Designing a minibinder for a Clostridium transglutaminase-like protein

The starting design is a helical minibinder of 69 residues that rests helices 1, 3 and 4 against a transglutaminase-like domain-containing protein from Clostridium.

Target, possibly a single domain of the protein: MFKDYCDFNRECIINLVGNITQGEYGINKIQKIFLIAKNNIEYDMFCNLQYASETLVFARGDNLDKTLLLYTLLISEGFDCNLCYAVVKDNSKLISKSGKNIKWFYVTVNYFGKLIELDCSFDRSFMNAAKIRYISKGVDFKLENYIYENEKLFNVVKRYSINMEERNDEFYEFACTSY

Starting binder: RPKTLEEKKEYLIERFKEVPKRNPEYAEFAEDMMKIIREIKTEEDLKEFRAGPGGLADKFEEFMRRKAQ

Predicted structure:
């Protein structure tokens, strides 16, 4: 199950995140946690599936690794979160290892009825090196808003929500084999 | 992905070798973890290190607690 990889002891995570986000609340806290998962963890498309604790310690992870860490940190702070993925076409050929459509994971936060979408996958250094731009304003960071060579990086085919409480070895194998 | 015990250990060791580049203050912790991984002889012991009680997450929490003093 995906939740098995959200392994940071809640107290451990609260202490770590609490020190970094002390005095923050609401949207500002969500944004601070998001930026930790995004920019303090280097994007590495060749990482294997990792526990959230491993991703934090290594400071490296792929799209799923970083998304699981973000989900873990937000849940530990009591936010109402879901794990989601989109099936996307990678127009750049930089991200898809197989050249086929891939799964791209992201988090949604329900904040007082407003849904906030957060894709923490690409750190600042990777975006600069790969020449990937993000075009939008607001609190969201949406996977469809990436630009590569004046075109969308990803074309979205379909979106899914993941039930973290459902025991399903198919989702684990499905997530691991799509890259 | 790594399939054998030795491939899994090598993957983790390579990850820990890169830790000081991103977080120099974790260099001693990374070295200690690599020493532990090198002595692991079974799949069961490796899983216990990664996900079990007193494993990586607990060791990292203790390291961070001592560092904050």
């Amino acid at each position: 199950m995906f939740k098995d990889y959200c392994d940071f002891n809640r107290e451990c995570i609260i202490n770590l995140v609490g020190n970094i986000t002390q005095g923050e609340y609401g949207i500002n806290k969500i944004q601070k946690i998001f930026l930790i998962a995004k920019n303090n963890i280097e994007y590495d498309m060749f990482c294997n599936l990792q526990y959230a604790s491993e991703t934090l310690v290594f400071a490296r992870g792929d799209n799923l690794d970083k998304t699981l860490l973000l989900y873990t940190l937000l849940i530990s702070e009591g936010f109402d979160c879901n794990l989601c993925y989109a099936v996307v076409k990678d127009n750049s050929k930089l991200i898809s290892k197989s050249g086929k459509n891939i799964k791209w994971f992201y988090v949604t936060v329900n904040y007082f009825g407003k849904l906030i979408e957060l894709d923490c996958s690409f750190d600042r250094s990777f975006m600069n090196a790969a020449k990937i731009r993000y075009i939008s304003k607001g609190v969201d960071f949406k996977l469809e808003n990436y630009i590569y060579e004046n075109e969308k990086l990803f074309n979205v085919v379909k979106r899914y929500s993941i039930n973290m409480e459902e025991r399903n070895d198919e989702f684990y194998e499905f997530a691991c084999t799509s890259y | 992905r790594p399939k054998t015990l030795e491939e899994k250990k090598e993957y983790l060791i390579e990850r820990f070798k890169e830790v000081p580049k991103r977080n120099p203050e974790y260099a001693e912790f990374a070295e200690d973890m690599m020493k532990i991984i090198r002595e692991i002889k079974t799949e069961e012991d490796l899983k216990e290190f990664r996900a079990g009680p007193g494993g990586l997450a607990d060791k990292f929490e203790e390291f961070m607690r001592r560092k904050a003093q």

Every structure and outcome here is a computed prediction, and none is a laboratory measurement.

On helix 1, the binder's L12, R15, F16 and V19 gather around target F58, while its Y11 hydrogen bonds to target Q50 and the backbone of N48. Binder R15 and E18 form salt bridges with target D44 and R60, respectively. From helix 3, R50 and A51 lie against target Y51, and R50 also pairs with target E54. Helix 4 sets L56 on target E54, F60 on target V57 and E61 on target C12.

Each step makes changes to the parent, meaning the best design so far, and is compared with it.

Step 1. Taken as a whole, the E18K+R22F+A57S variant is predicted to bind far less tightly than the parent. Binder E18 had a salt bridge with target R60, and lysine puts a positive charge there instead, a likely source of repulsion. F22 settles against that same arginine, and S57 only grazes target S53. A new salt bridge from binder R65 to target E11 is evidently not enough, and the starting design remains the parent.

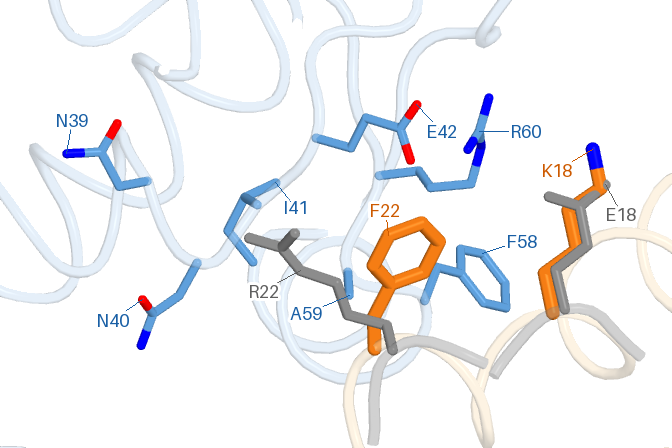
R22F and E18K near target E42, F58, A59 and R60, with old side chains in gray, new ones in orange and target residues in blue. The close-ups each come from a single predicted structure, whose polar contacts are dashed; the text counts only contacts that most of the models share.

Step 2. With R22L+A57G, predicted binding improves. Binder R22 only skimmed the target, whereas leucine packs against target E42, A59 and R60, probably suiting their nonpolar portions without bringing a positive charge near R60. G57 makes just glancing contact, though its small size may let helix 4 sit closer. The binder's A51 backbone gains a hydrogen bond to target R10 and its P2 meets target N48, while the R15 and E18 salt bridges disappear. Both changes carry forward in the new parent.

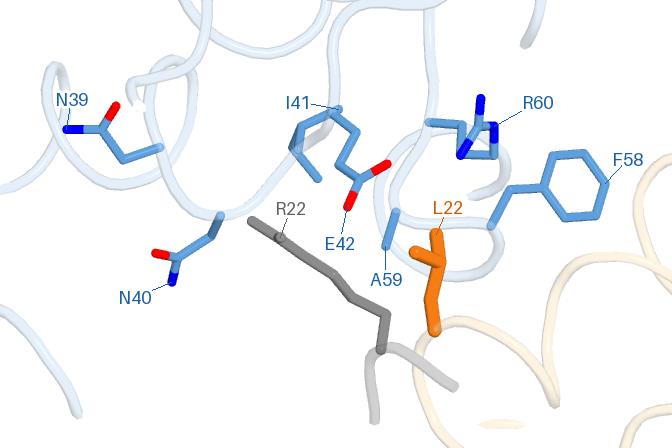
R22L beside target E42, A59 and R60.

Step 3. For L22R+A51S, we'd expect weaker binding than the parent's. The restored arginine forms a salt bridge with target E42 but also crowds the like charge of target R60, which may offset the gain. S51 keeps alanine's contacts with target R10 and Y51, while binder L56 slips off target V57. Neither change is kept.

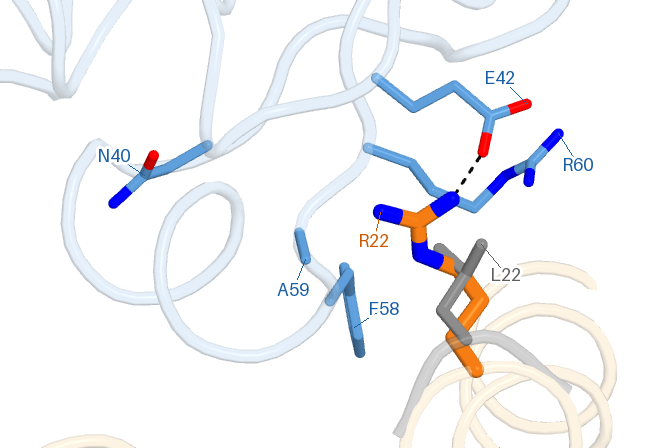
L22R with target E42, A59 and R60.

Step 4. Swap in L12I+E61R and the design is predicted to be a much weaker binder. Isoleucine, branched close to the backbone, hardly reaches target F58, which leucine covered. Binder E61 lay against target E11, C12 and N15 and hydrogen bonded to N15; arginine keeps only the C12 contact. The salt bridge from binder D58 to target R10 also goes. With losses on both helices, the blame can't be divided.

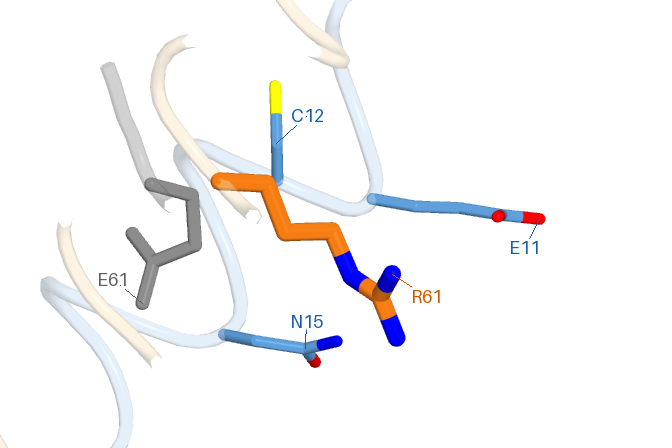
E61R beside target E11, C12 and N15.

Step 5. The R15M+F16Y variant may well bind less tightly than the parent, according to the prediction. Locally it looks reasonable: methionine extends arginine's contact with target F58 to C47 and R60, and tyrosine stays on F58 as phenylalanine did. The cost may lie elsewhere, since binder Y11 loses its packing on target Q50, L56 leaves target V57, and D58 no longer pairs with target R10.

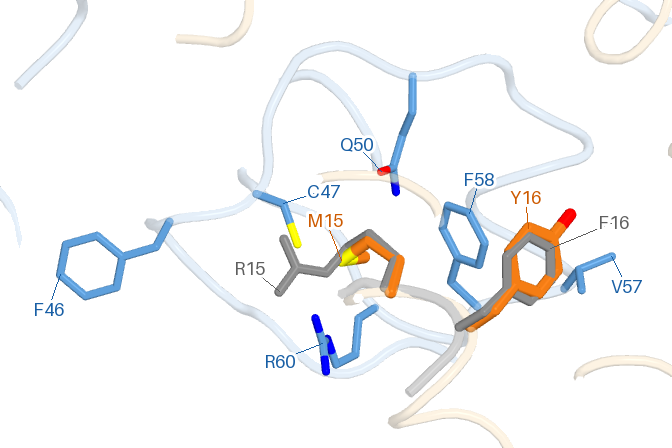
R15M and F16Y with target C47, F58 and R60.

Step 6. When it comes to L22I+F60Y, modelled binding gets much worse. Isoleucine holds on to target R60 but gives up leucine's contacts with E42 and A59. Tyrosine at 60 keeps target V57 and adds C12, while binder L56 comes away from V57. Leucine's shape may fit better, or the added hydroxyl may be awkward in a nonpolar spot; this pair can't distinguish the two.

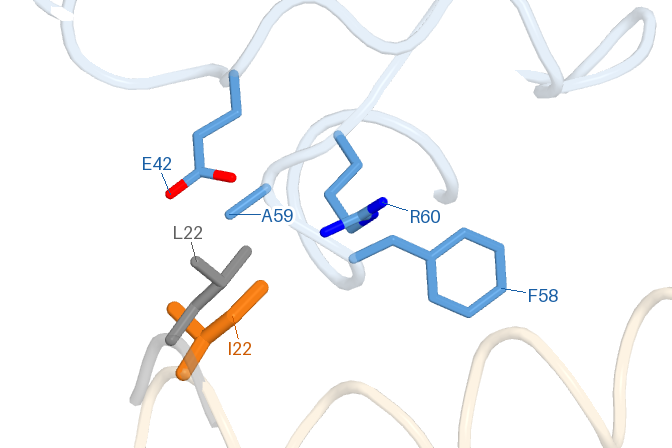
L22I near target E42, A59 and R60.

Step 7. For R1K+L22R+A51S, the expectation is weaker binding than the parent's. Binder R1 lay on target Y172 and C176, and lysine leaves both, only brushing target N48. R22 again sits between attraction to target E42 and repulsion from R60. S51 adds a hydrogen bond to target Y51, but the binder's G52 backbone loses its bond to target R10. The result resembles step 3, so R1K has no clear effect of its own here.

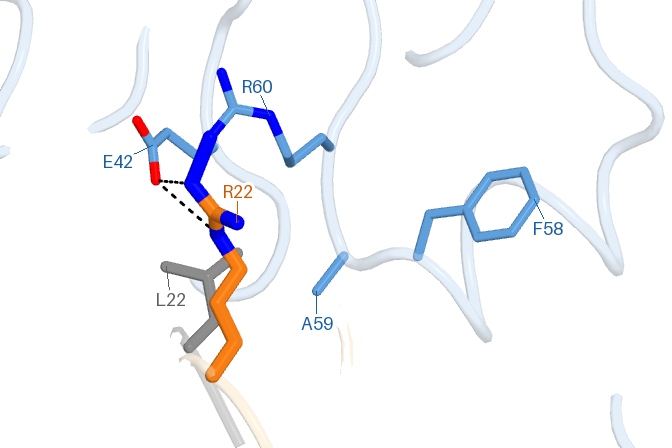
L22R alongside target E42, F58 and R60.

Step 8. Put in Y11R+P53T+R65A and predicted binding falls sharply. The ring of binder Y11 lay along target C47, N48 and Q50, with hydrogen bonds to Q50 and the N48 backbone. Arginine manages only a hydrogen bond to N48, presumably for want of that broad aromatic face. T53 loses proline's light touch on target R10, and A65 cannot keep the salt bridge to target E11. Binder G52 and D58 also lose their bonds to target R10.

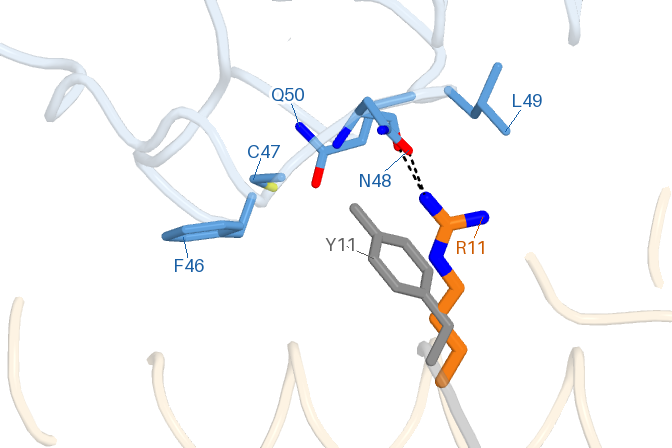
Y11R against the target loop from F46 to Q50.

Step 9. Taken together, A51S+F63H+M64K is predicted to bind far more tightly than the parent. Serine keeps the backbone hydrogen bond to target R10 and the packing on Y51, and also reaches target D7. Nearby, binder P53 now rests on target R10 and D58 on target E11. Positions 63 and 64 make no steady target contact before or after, so any effect of making them more polar is probably indirect. A51S also appeared in steps 3 and 7, with different partners, and can't be given the credit alone. All three changes enter the new parent.

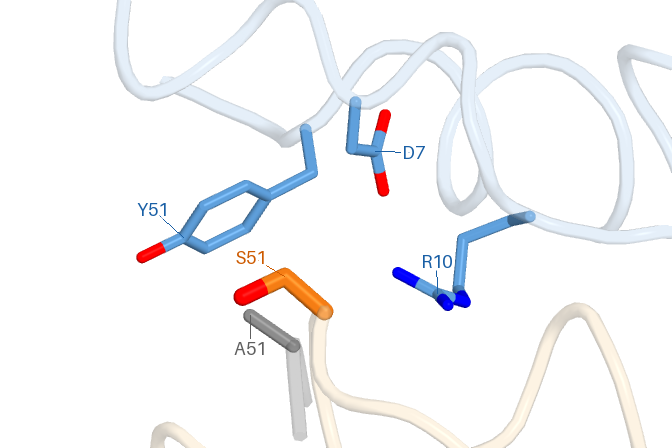
A51S with target D7, R10 and Y51.

Step 10. With R50P+E61R, predicted binding deteriorates badly. The variant has no reliable placement on the target, so we can only reason from what was removed. Binder R50 packed on target Y51 and E54 and formed a salt bridge with E54; proline lacks its reach and charge and may disturb helix 3. Binder E61, the hydrogen-bond partner of target N15, is gone too.

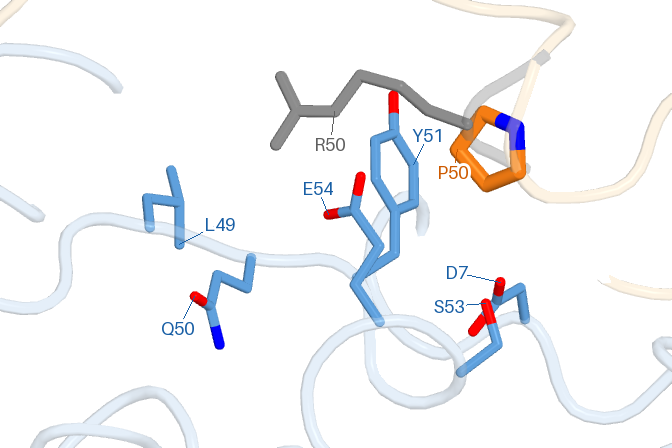
R50P near target Y51 and E54, with the variant laid onto the earlier design's pose.

Step 11. For R1K+R50L+D58N, we'd expect much weaker binding than the parent's. Again the pose is uncertain. Leucine at 50 cannot pair with target E54, and neutral asparagine at 58 cannot form a salt bridge with target R10, although it would ease the repulsion from target E11. Whether lysine preserves binder R1's hold on target Y172 and the A175 backbone is unknown.

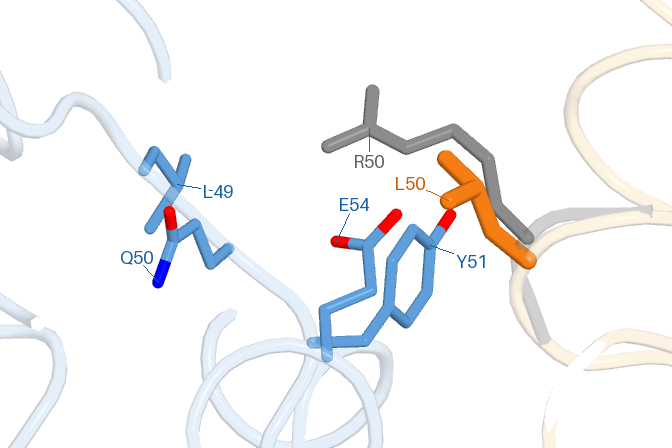
R50L beside target Y51 and E54, with the variant superimposed on the earlier design's pose.

Step 12. Swap in R1M+G52A+L56F and the predicted result is a far weaker binder. Methionine leaves target Y172 and the hydrogen bond to A175 for contacts with target L49 and C176. A52 retains the backbone bond to target R10, and F56 covers target E54 and V57 as leucine did. Yet binder P53 comes off target R10 and D58 off target E11, suggesting that added bulk displaces this stretch.

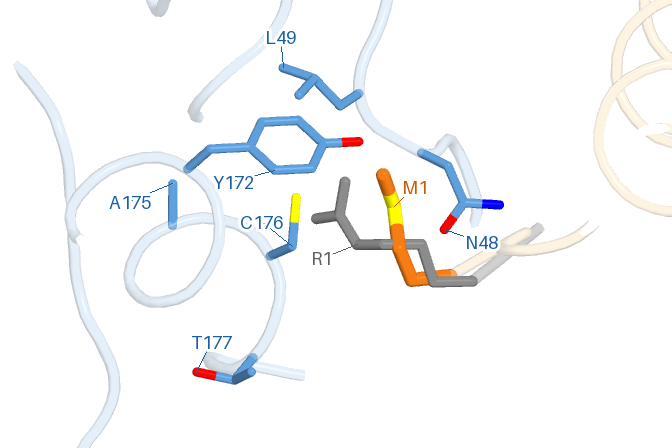
R1M among target L49, Y172, A175 and C176.

Step 13. The R50L+S51K variant is predicted to bind far less tightly than the parent. No dependable pose emerges. Leucine again removes the charge that paired with target E54, and lysine puts a long chain where serine fitted against target D7 and Y51. Any attraction between that lysine and D7 is apparently insufficient.

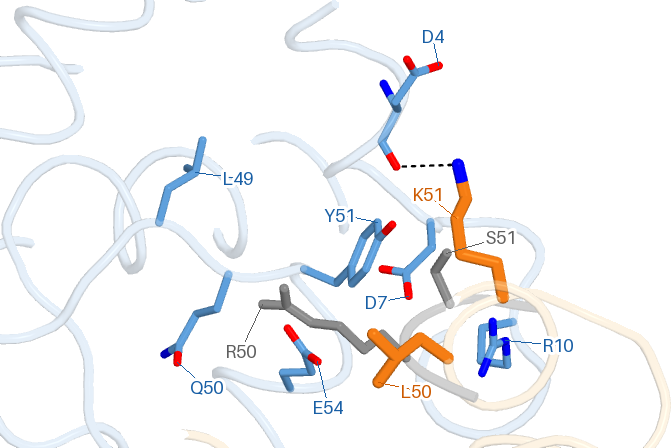
R50L and S51K with target D7, R10, Y51 and E54.

Step 14. As for R1K+P2L+L12F, computed binding gets worse. Lysine finds no steady partner, and L2 merely brushes target N48, where proline packed while its backbone hydrogen bonded to target Y172. Proline's rigidity may have helped hold the N-terminus in place. F12 stays on target F58 and S51 gains a hydrogen bond to target Y51, but binder Y11 and P53 lose their packing on target Q50 and R10.

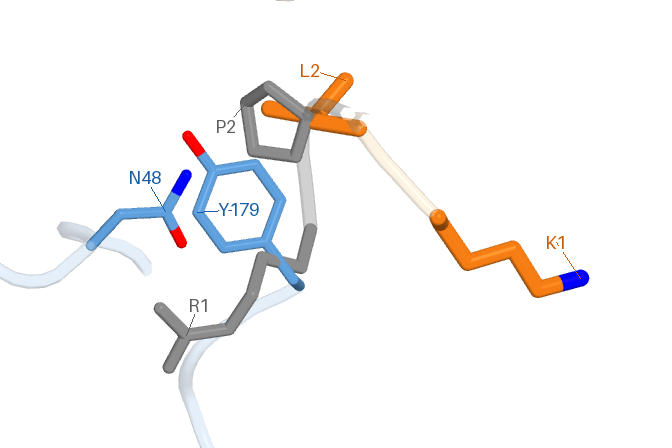
R1K and P2L with target N48 and Y179, the old binder laid onto the new pose.

Step 15. For Y11A+L56V+E61R, binding is expected to be far weaker than the parent's. The model cannot place this variant with confidence. Alanine removes the ring and hydroxyl that engaged target C47, N48 and Q50, valine shortens the side chain covering target E54 and V57, and arginine replaces the partner of target N15. Any of these could contribute.

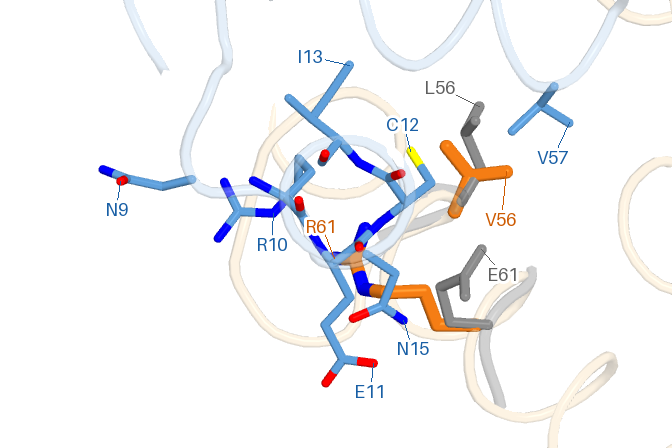
E61R and L56V near target E11, C12, N15 and V57, with the variant laid onto the earlier design's pose.

Step 16. Bring in R1K+S51F and the design is predicted to bind much more weakly. This time lysine stays on target Y172, trading the A175 hydrogen bond for contact with C176 and a salt bridge to E173. F51 keeps serine's partners, but binder P53 leaves target R10, L56 leaves target V57, and D58 loses its hydrogen bond to the target's E11 backbone. The large ring may be wedging its neighbors away.

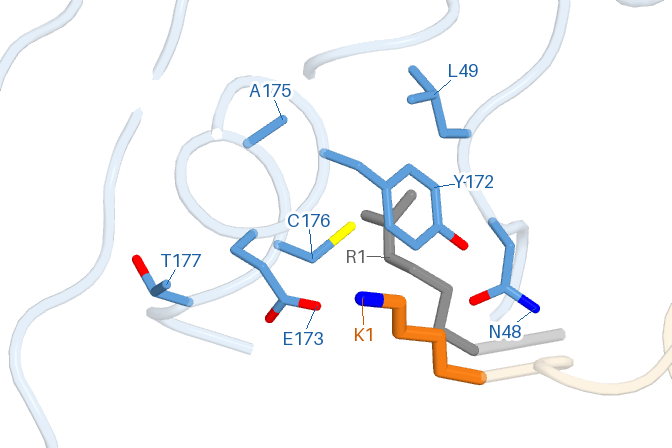
R1K with target Y172, E173, A175 and C176.

Step 17. In the prediction, K47Y+R50A binds far less tightly than the parent. Binder K47 only grazed target Y51, and with no trustworthy pose we can't tell whether tyrosine does more. Alanine strips away R50's long side chain and its charge. Proline, leucine and alanine at this position have all accompanied an uncertain pose, which suggests that the arginine anchors the binder, though it was never replaced alone.

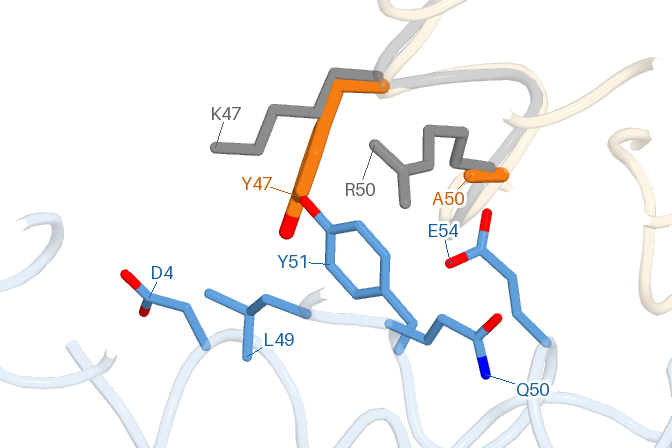
R50A and K47Y near target Y51 and E54, with the variant overlaid on the earlier design's pose.

Step 18. With R1M+R15K+G57A, predicted binding drops steeply. Methionine spreads over target N48, L49, Y172 and C176 but loses the A175 hydrogen bond. K15 keeps target F58, adds C47 and pairs with D44, while binder E18 regains target R60. Alanine at 57 touches target R10, which glycine did not, and binder P53 is no longer packed there. Binder Y11 and R50 also lose packing on target Q50 and E54. The extra methyl may shift the fit, but the contacts don't settle the cause.

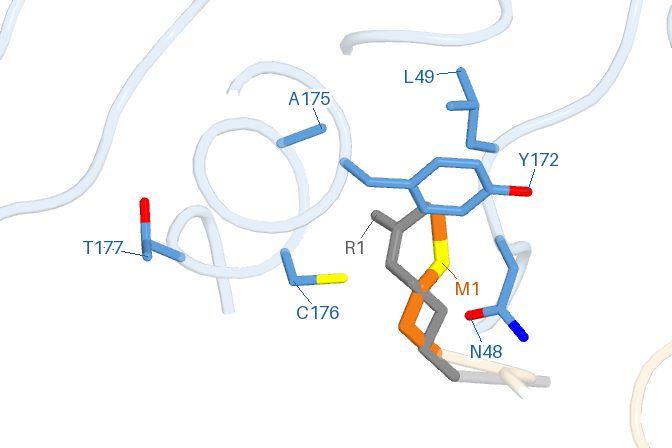
R1M with target N48, L49, Y172 and C176.

The best design overall comes from step 9 and carries R22L+A51S+A57G+F63H+M64K. It has a confidently modelled interface and is predicted to bind far better than the starting design.

Final binder: RPKTLEEKKEYLIERFKEVPKLNPEYAEFAEDMMKIIREIKTEEDLKEFRSGPGGLGDKFEEHKRRKAQ

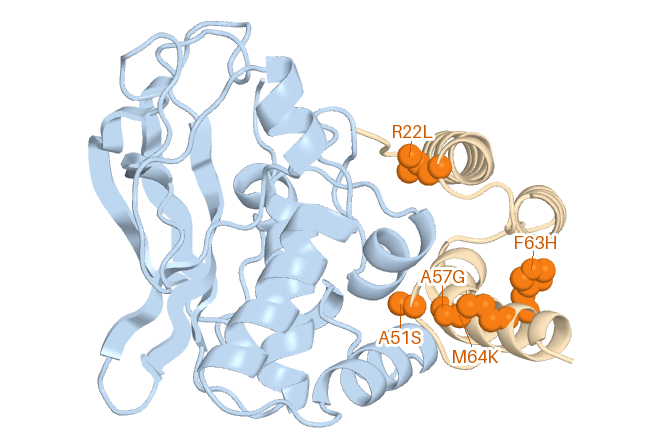
The whole final complex, with the target in pale blue, the binder in pale orange and side chains that differ from the start as orange spheres.

What this target wants has to be inferred from changes made in groups. On binder helix 1, the predictions favor tyrosine at 11 for the target's C47–Q50 loop, with L12, R15, F16 and V19 around target F58 and an uncharged leucine at 22 against target R60. At the N-terminus, they favor R1 and P2 beside target Y172.

On helices 3 and 4, they favor arginine at 50 for target Y51 and E54, then a compact S51, G52 and P53 against target R10. Nonpolar L56 and F60 cover target V57, with glycine at 57 between them in the binder. D58 supplies an acid for target R10, E61 a hydrogen bond for target N15, and R65 a positive charge for target E11. Polar H63 and K64 belong to the favored combination without making steady contact.

The predictions argue against removing R50 or Y11, putting arginine at 61, placing positive charge near target R60, or adding bulk at 51, 52, 56 and 57. They favor preserving the fit around target R10 over collecting new salt bridges, which repeatedly appear in variants predicted to bind more weakly.